# Tuning a nanobody against a phage head-closure protein

The target is a head-closure protein, or possibly one domain of it, from an unclassified tailed phage (Caudoviricetes).

Target sequence: MAKTLPDIYISSEDGWVDLSSASSIPEGTRFDIQVKTSVWVLLHESNTKPSDTETSGRLLSNFPQPTSKATIPTGSLKIWAKARPAGAYTTAVLSLQEV

Starting nanobody: QVQLVESGGGLVQAGDSLRLSCAASGRSFDYAVIGWFRQALGKEREFVAVINLLDGTTYYTDSVKGRFTISRDNAKNTVYLQMNSLKPEDTAVYYCARRPLVYDNDYDEERKYQVWGQGTQVTVSS

A model of the two together, with the target as the first chain:
């Protein structure tokens, strides 16, 4: 049964955020992510927290390209999310949904 | 990533007051949740108090309600824990921690806090 979780507000001050720790979604669970803001979010899959300078990952925002959504498959490692500031705006809002 | 540094701990007598400070590095201090946790020797770390930096909402564990007050100074990027009427059972290392802002009921869940200070010792003698 699909379940929408509370939104996560990721500030640029948070650095890399482990989405399973920040939410009620257990690690390895299939879930959908939607970024609701123009502030970009970089997603990185790893069992260890990425360095502060890590730039590899999937880039999401609510602007039309590249995309605002991602599906995380069952059996994935930890999904780390980091906000990328957009001018004066430094906080991204993510919607998470179990599917 | 922001860094957190606690200060203000020390040795006091029962009934005394102390104010702990949690200073955060960085430029913004409003889309986060800051909590205080404590760990007594030989025990698991436990939740003490939390503040939602966006709306100012606070919560306390039952054993400190009415004695401890959590507050903030946005100009200094600092959260305070005012501890009044201290008791020997309040003796512990006190940690501040930061989590992303999520409107859930899990303010006391340690695993959701991903940035931690190094702690400050509070010792309350009889």
């Amino acid at each position: 049964m699909a379940k929408t979780l509370p939104d996560i507000y990721i500030s640029s001050e948070d650095g890399w955020v482990d989405l399973s720790s920040a939410s009620s979604i257990p690690e390895g669970t299939r879930f959908d992510i939607q970024v609701k803001t123009s502030v970009w979010v970089l997603l990185h899959e790893s069992n260890t927290k990425p360095s502060d300078t890590e730039t590899s990952g999937r880039l999401l925002s609510n602007f039309p390209q590249p995309t605002s959504k991602a599906t995380i498959p069952t059996g994935s490692l930890k999904i780390w999310a980091k906000a990328r500031p957009a001018g004066a705006y430094t906080t991204a809002v993510l919607s998470l949904q179990e599917v | 990533q922001v860094q957190l540094v606690e200060s203000g701990g020390g040795l006091v007598q029962a009934g005394d007051s102390l104010r702990l400070s949690c200073a955060a590095s960085g430029r913004s201090f409003d889309y986060a949740v800051i909590g205080w946790f404590r760990q007594a020797l030989g025990k698991e770390r436990e939740f003490v108090a939390v503040i939602n930096l966006l709306d100012g909402t606070t919560y306390y564990t039952d054993s400190v309600k009415g004695r401890f007050t959590i507050s903030r100074d946005n100009a200094k990027n600092t959260v305070y824990l005012q501890m009044n009427s201290l008791k020997p059972e309040d003796t512990a290392v006190y940690y501040c921690a930061r989590r992303p802002l999520v409107y859930d009921n899990d303010y006391d869940e340690e695993r959701k806090y991903q940035v931690w200070g190094q702690g400050t010792q509070v010792t309350v003698s009889s």

The site combines strand residues such as target Tyr9 and Thr91, helical residues such as target Glu13, Asp14 and Ala22, and neighbouring loops. All structures and binding outcomes here are computed predictions, not laboratory measurements.

Each trial is compared with the baseline, the best design so far. Residues belong to the nanobody unless marked as the target's.

## Trial 1

Would discarding Val33 to Leu with Pro100 to Val mean missing a better binder?

Prediction: No, binding declines, so the starting design remains the baseline. Position 33 in CDR1 makes no lasting contact either way. In CDR3, Val100 keeps proline's contact with target Val17 and adds target Asp14, but Arg111 and Gln114 lose hydrogen bonds to the target backbone. Proline may help shape this loop.

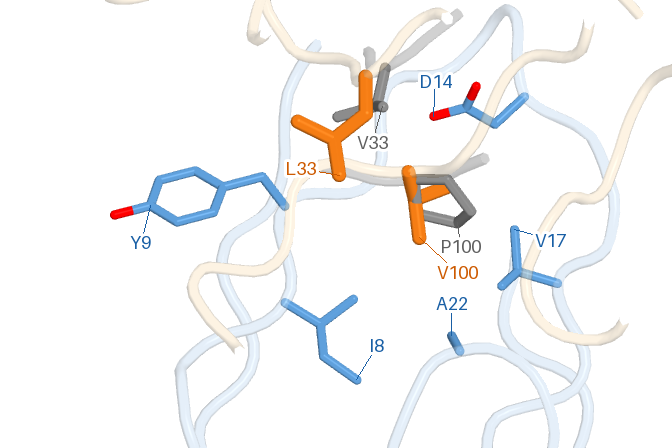
Pro100 to Val and Val33 to Leu with target Asp14 and Val17, showing old side chains gray, new ones orange and target residues blue. Each close-up shows one of several predicted models, with close polar atoms joined by dashes; some don't hold up in repeat predictions, and the text doesn't count them.

## Trial 2

How do Pro100 to Arg, Leu101 to Phe and Lys112 to His alter the interaction?

Prediction: It is greatly diminished. In the baseline, Pro100 rests on target Val17, Leu101 pairs its backbone with target Tyr9, and Lys112 only grazes the surface. The variant cannot be placed reliably, so crowding by the larger arginine is only a guess.

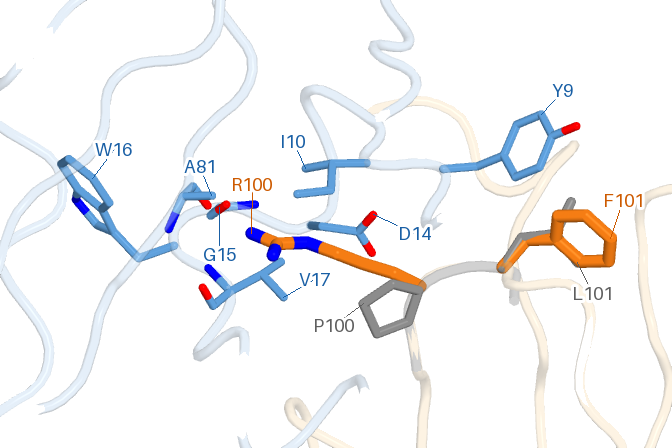
Pro100 to Arg and Leu101 to Phe, overlaid on the baseline pose near target Tyr9 and Val17.

## Trial 3

Do Ser28 to Lys and Tyr31 to Thr, both in CDR1, improve or spoil binding?

Prediction: They improve it, and both enter the baseline. Lys28 gives up serine's contact with target Glu13, which Arg27 now lies against. Thr31 still touches target Tyr9 and Thr91, and its short, hydroxyl-bearing side chain hydrogen-bonds to the latter. That bond may help, though neither mutation is tested alone.

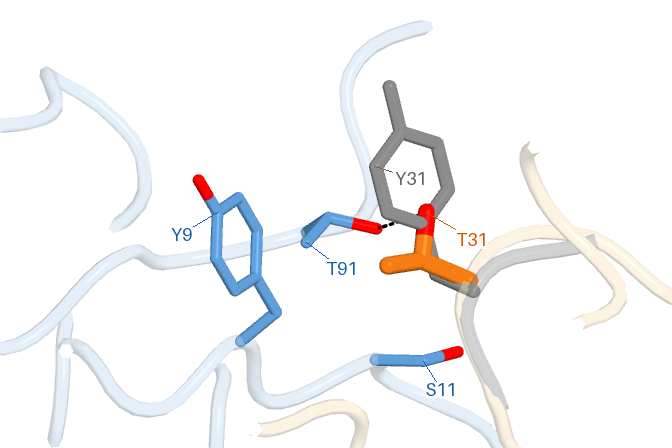
Tyr31 to Thr with target Tyr9, Ser11 and Thr91.

## Trial 4

What is the binding outcome of Gly26 to Lys with Gln114 to Phe?

Prediction: Essentially unchanged binding, so the baseline stays. Position 26 goes from slight contact to none that lasts. Phe114 trades glutamine's hydrogen bond to target Asp18 for broader packing that reaches target Trp80, while Thr31 loses target Thr91. Gains and losses may cancel.

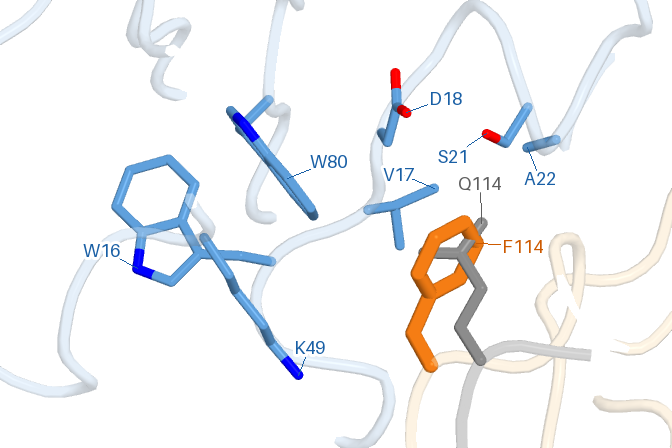
Gln114 to Phe with target Val17, Asp18 and Trp80.

## Trial 5

Are Arg27 to Ser, Val102 to Ala and Gln114 to Tyr worth keeping?

Prediction: No, binding falls sharply, and no dependable complex emerges. Arg27 normally lies against target Glu13, Val102 against target Pro6 and Ile8, and Gln114 against target Val17. Shortening the first two could remove useful packing.

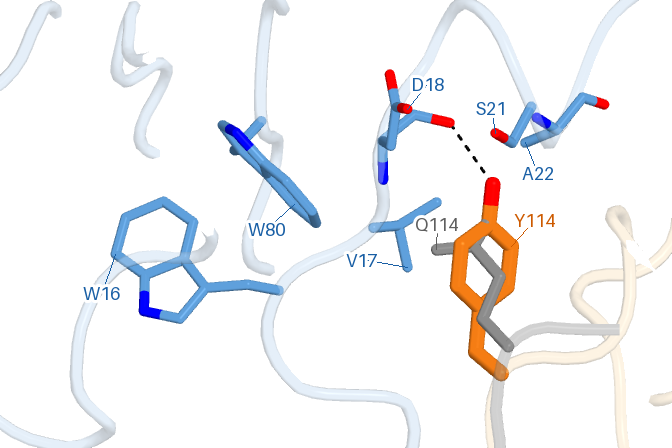
Gln114 to Tyr with target Val17, Asp18 and Trp80.

## Trial 6

What do Val102 to Pro and Asp104 to Trp do to the interaction?

Prediction: They weaken it severely, leaving the new contacts uncertain. Val102 covers target Pro6 and Ile8, while Asp104 merely brushes target Pro6. Proline's constrained backbone or tryptophan's bulk might distort this stretch of CDR3.

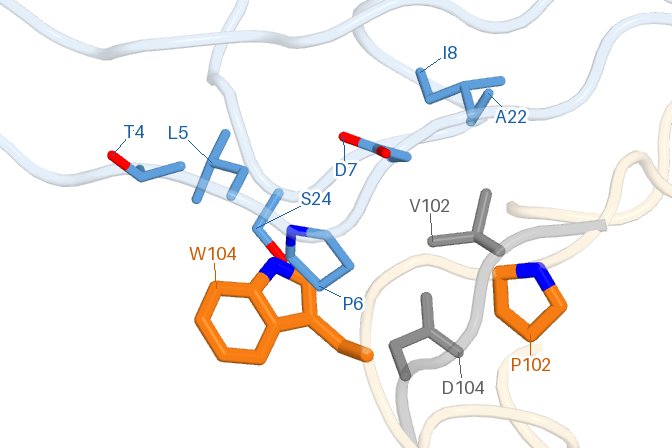
Val102 to Pro and Asp104 to Trp, overlaid on the baseline pose near target Pro6 and Ile8.

## Trial 7

Do Arg98 to Thr and Lys112 to Arg help or harm binding?

Prediction: They harm it greatly, and the nanobody finds no convincing placement. Arg98 in CDR3 forms a salt bridge with target Asp14, which neutral threonine cannot reproduce. That seems likelier to matter than the charge-preserving swap at the lightly engaged position 112.

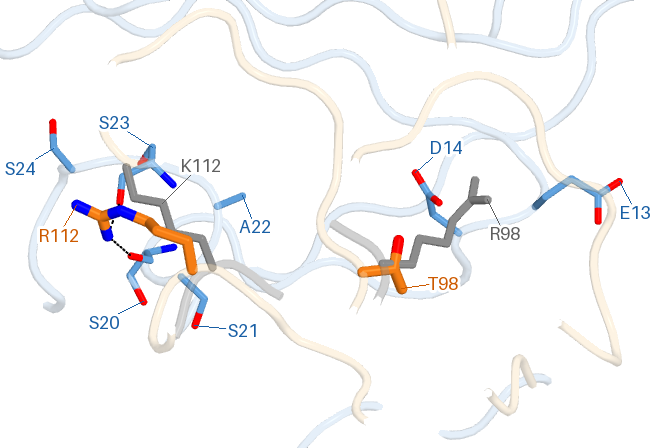
Arg98 to Thr and Lys112 to Arg with target Asp14 and Ser21 through Ser24.

## Trial 8

How does binding fare with Arg98 to Lys and Arg111 to Asn?

Prediction: Heavily impaired binding. Lys98 keeps the salt bridge but loses packing against target Glu13. The shorter Asn111 loses arginine's hydrogen bonds to the backbone of target Ser20 and Ser23. Preserving the charge at 98 is apparently not enough for this pair.

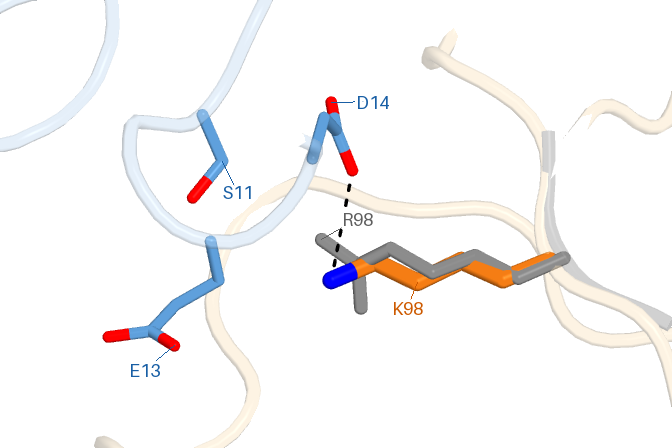
Arg98 to Lys with target Ser11, Glu13 and Asp14.

## Trial 9

Would passing over Thr31 to Pro with Leu101 to His cost us a better binder?

Prediction: No, binding declines. His101 preserves leucine's backbone pairing and packing with target Tyr9. Pro31 lacks a hydroxyl and loses both the hydrogen bond to target Thr91 and the packing against target Tyr9, making it the likelier cause.

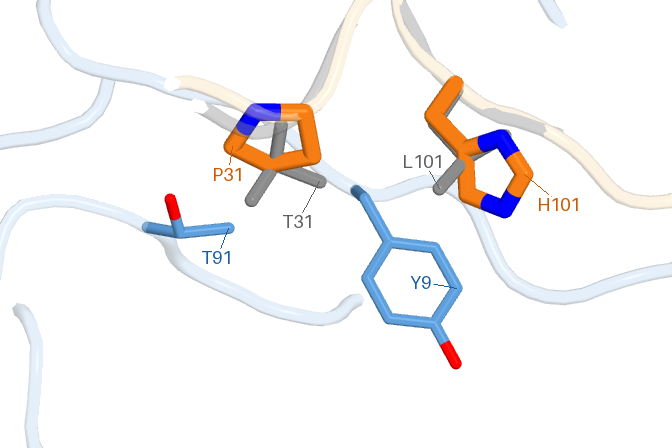
Thr31 to Pro and Leu101 to His with target Tyr9 and Thr91.

## Trial 10

How do Val102 to Met, Lys112 to His and Gln114 to His alter the interaction?

Prediction: It is enhanced, and all three join the baseline. The longer, flexible Met102 keeps target Pro6 and reaches target Leu5 and Ser23, leaving target Ile8 to Pro100.

Histidine offers both a flat packing surface and hydrogen-bonding nitrogens. Where lysine hardly engaged, His112 bonds to the backbone of target Ser21 and rests against target Ala22 and Ser23. His114 keeps target Val17 and switches its hydrogen bond from the backbone of target Asp18 to that of target Asp14. Arg99 also gains a bond to target Ala22. Together, these changes seem to outweigh Thr31's lost hydrogen bond.

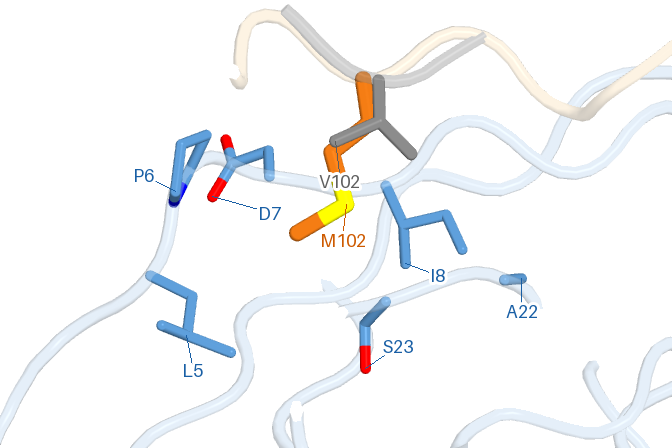
Val102 to Met with target Leu5, Pro6, Ile8 and Ser23.

## Trial 11

Do Leu101 to Trp and His112 to Gln improve or spoil binding?

Prediction: They spoil it badly, with no trustworthy structure to inspect. Tryptophan may be too bulky for leucine's place beside target Tyr9, and glutamine may not reproduce histidine's fit against target Ala22 and Ser23.

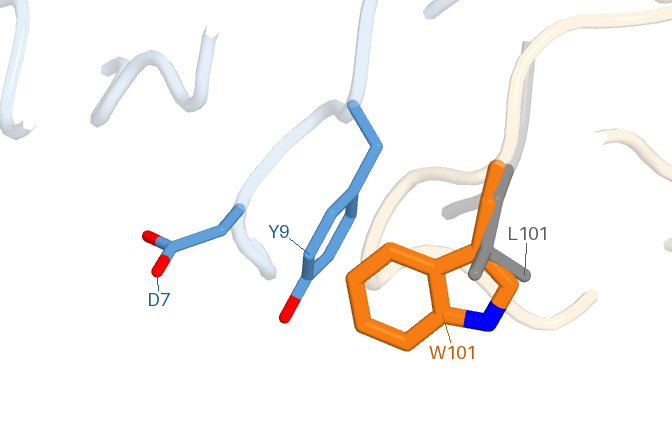
Leu101 to Trp, overlaid on the baseline pose near target Asp7 and Tyr9.

## Trial 12

What outcome follows from Gly26 to Tyr, Arg98 to Tyr and Leu101 to Lys?

Prediction: Much weaker binding, with the orientation unresolved. Gly26 only skims target Glu13, so the other changes look more consequential. Tyr98 cannot form the salt bridge to target Asp14, and Lys101 brings charge to leucine's nonpolar contact with target Tyr9.

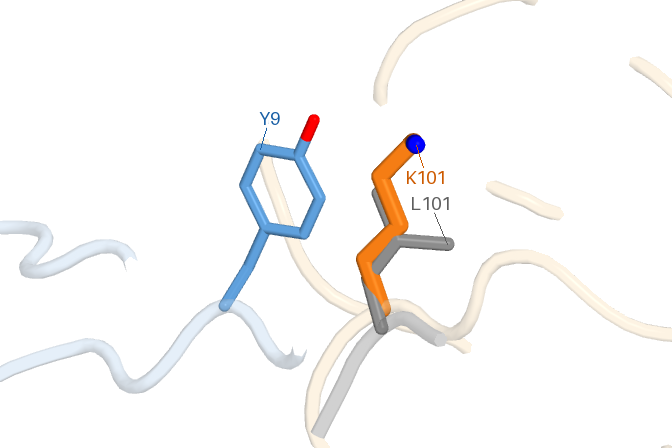
Leu101 to Lys, overlaid on the baseline pose near target Tyr9.

## Trial 13

Should Arg98 to Lys, Asp104 to Arg and His112 to Tyr be kept?

Prediction: No, binding drops steeply, and the new contacts cannot be trusted. Possible causes include a shorter partner for target Asp14, a reversed charge near target Pro6, and a larger ring where histidine bonds to target Ser21.

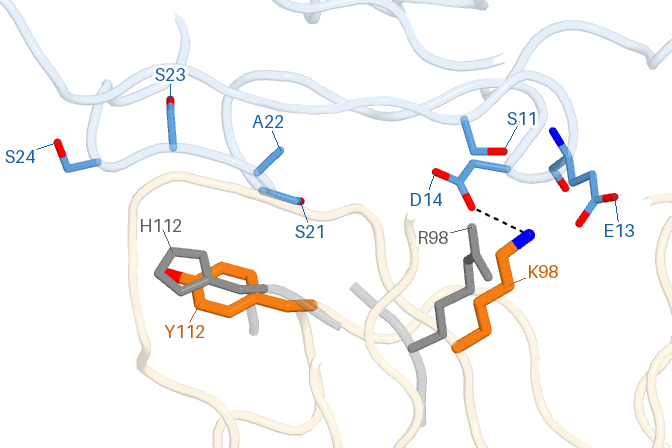
Arg98 to Lys and His112 to Tyr with target Asp14 and Ser21 through Ser24.

## Trial 14

How does the interaction respond to Leu101 to Asn, Tyr103 to Gly and Arg111 to Lys?

Prediction: It is greatly diminished, with no clear binding arrangement. Leu101 and Tyr103 both press against target Tyr9, and polar asparagine and tiny glycine would probably strip away much of that cover. Arg111 has little contact in this baseline.

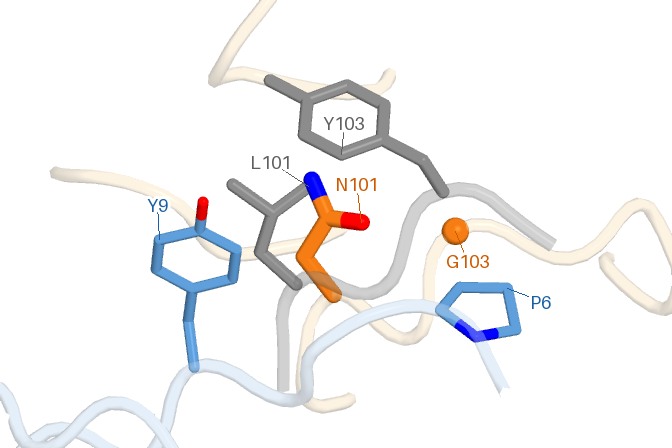
Leu101 to Asn and Tyr103 to Gly, overlaid on the baseline pose near target Pro6 and Tyr9.

## Trial 15

Do Asp30 to Asn and Arg98 to Ile strengthen or weaken binding?

Prediction: They weaken it drastically, and the placement becomes unreliable. Asp30 sits at the interface's edge, near target Thr90, so suspicion falls on isoleucine, which offers target Asp14 neither charge nor a side-chain hydrogen bond.

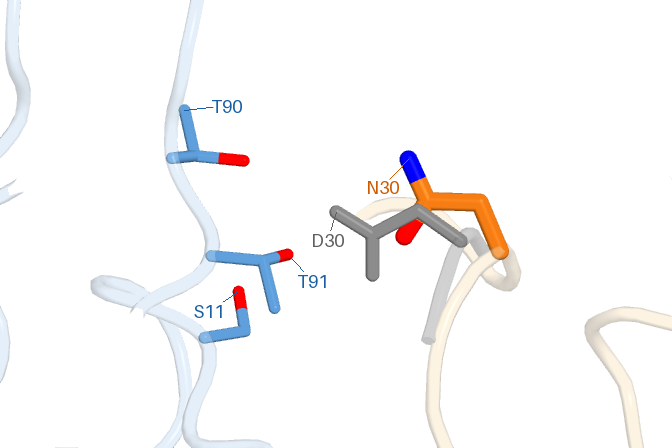
Asp30 to Asn with target Ser11, Thr90 and Thr91.

## Trial 16

What is the binding outcome of Asp30 to Arg, Val33 to Leu and His112 to Lys?

Prediction: Impaired binding. The two CDR1 positions contribute little contact before or after. Lys112 still touches target Ala22 but bonds to target Ser24 instead of Ser21. Arg99 and Pro100 both lose target Ala22, suggesting a looser CDR3 fit.

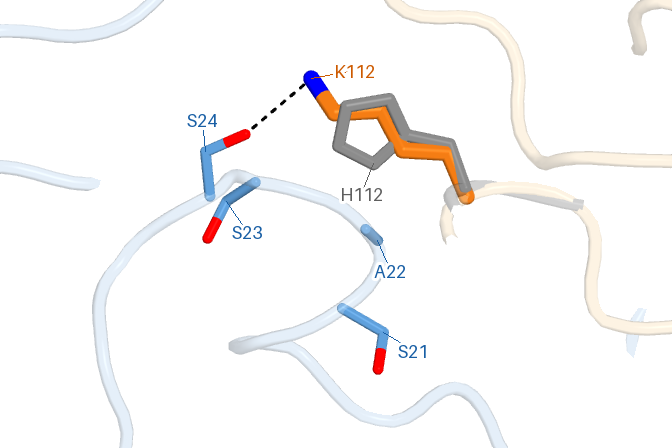
His112 to Lys with target Ser21 through Ser24.

## Trial 17

Would dropping Arg98 to Asp with Tyr103 to Asp mean missing a better binder?

Prediction: No, binding is far poorer, and no credible complex forms. Asp98 would probably repel target Asp14, arginine's salt-bridge partner, while Asp103 removes an aromatic neighbour of target Tyr9.

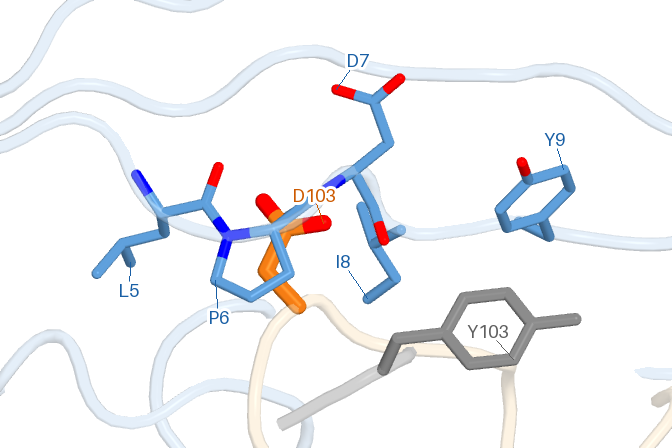
Tyr103 to Asp, overlaid on the baseline pose near target Leu5 through Tyr9.

## Trial 18

How do Met102 to Val and His114 to Gln alter the interaction?

Prediction: It is diminished. These reversions recover contacts with target Ile8 and Asp18 but surrender those with target Leu5, Ser23 and Asp14, and Pro100 packs less widely. His112 is still present, so it apparently cannot deliver the whole gain of trial 10 alone.

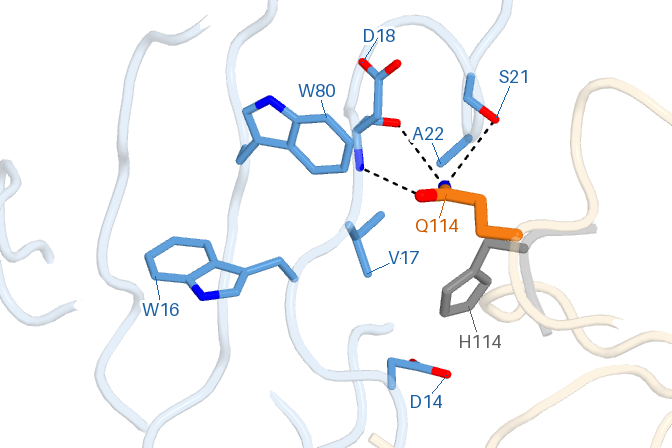
His114 to Gln with target Asp14, Val17 and Asp18.

## What the target wants

The best design comes from trial 10 and is predicted to bind far better than the start, with a confidently modelled interface. It carries Ser28 to Lys, Tyr31 to Thr, Val102 to Met, Lys112 to His and Gln114 to His.

Final nanobody: QVQLVESGGGLVQAGDSLRLSCAASGRKFDTAVIGWFRQALGKEREFVAVINLLDGTTYYTDSVKGRFTISRDNAKNTVYLQMNSLKPEDTAVYYCARRPLMYDNDYDEERHYHVWGQGTQVTVSS

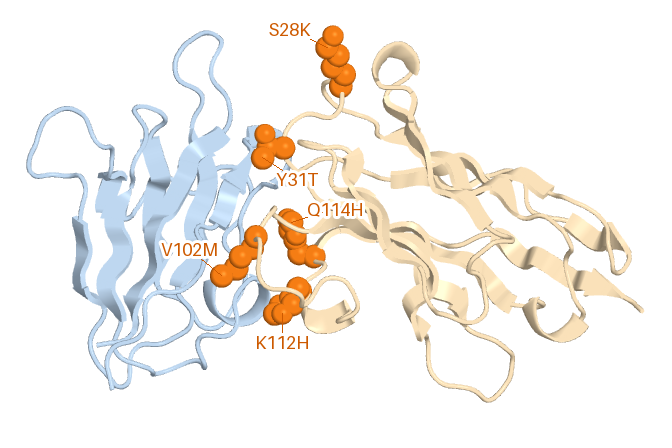
The final complex, with the target pale blue, the nanobody pale orange and side chains that differ from the start as orange spheres.

Mutations always come in groups here, so individual preferences are inferences. The predictions favor an interface carried mainly by CDR3: arginine at 98 opposite target Asp14, proline at 100 over target Ile8, Val17 and Ala22, and leucine at 101 with an aromatic ring at 103 against target Tyr9. They also favor a long, nonpolar methionine at 102, combined with histidines at 112 and 114 that pack while hydrogen-bonding to the target backbone. Support comes from Arg99 at target Ala22, the small Thr31 at target Thr91, and framework Gln1 and Val2 at target Lys49 and Glu13.

The predictions disfavor every tested combination that replaces Arg98, even with lysine, or alters Pro100, Leu101 or Tyr103.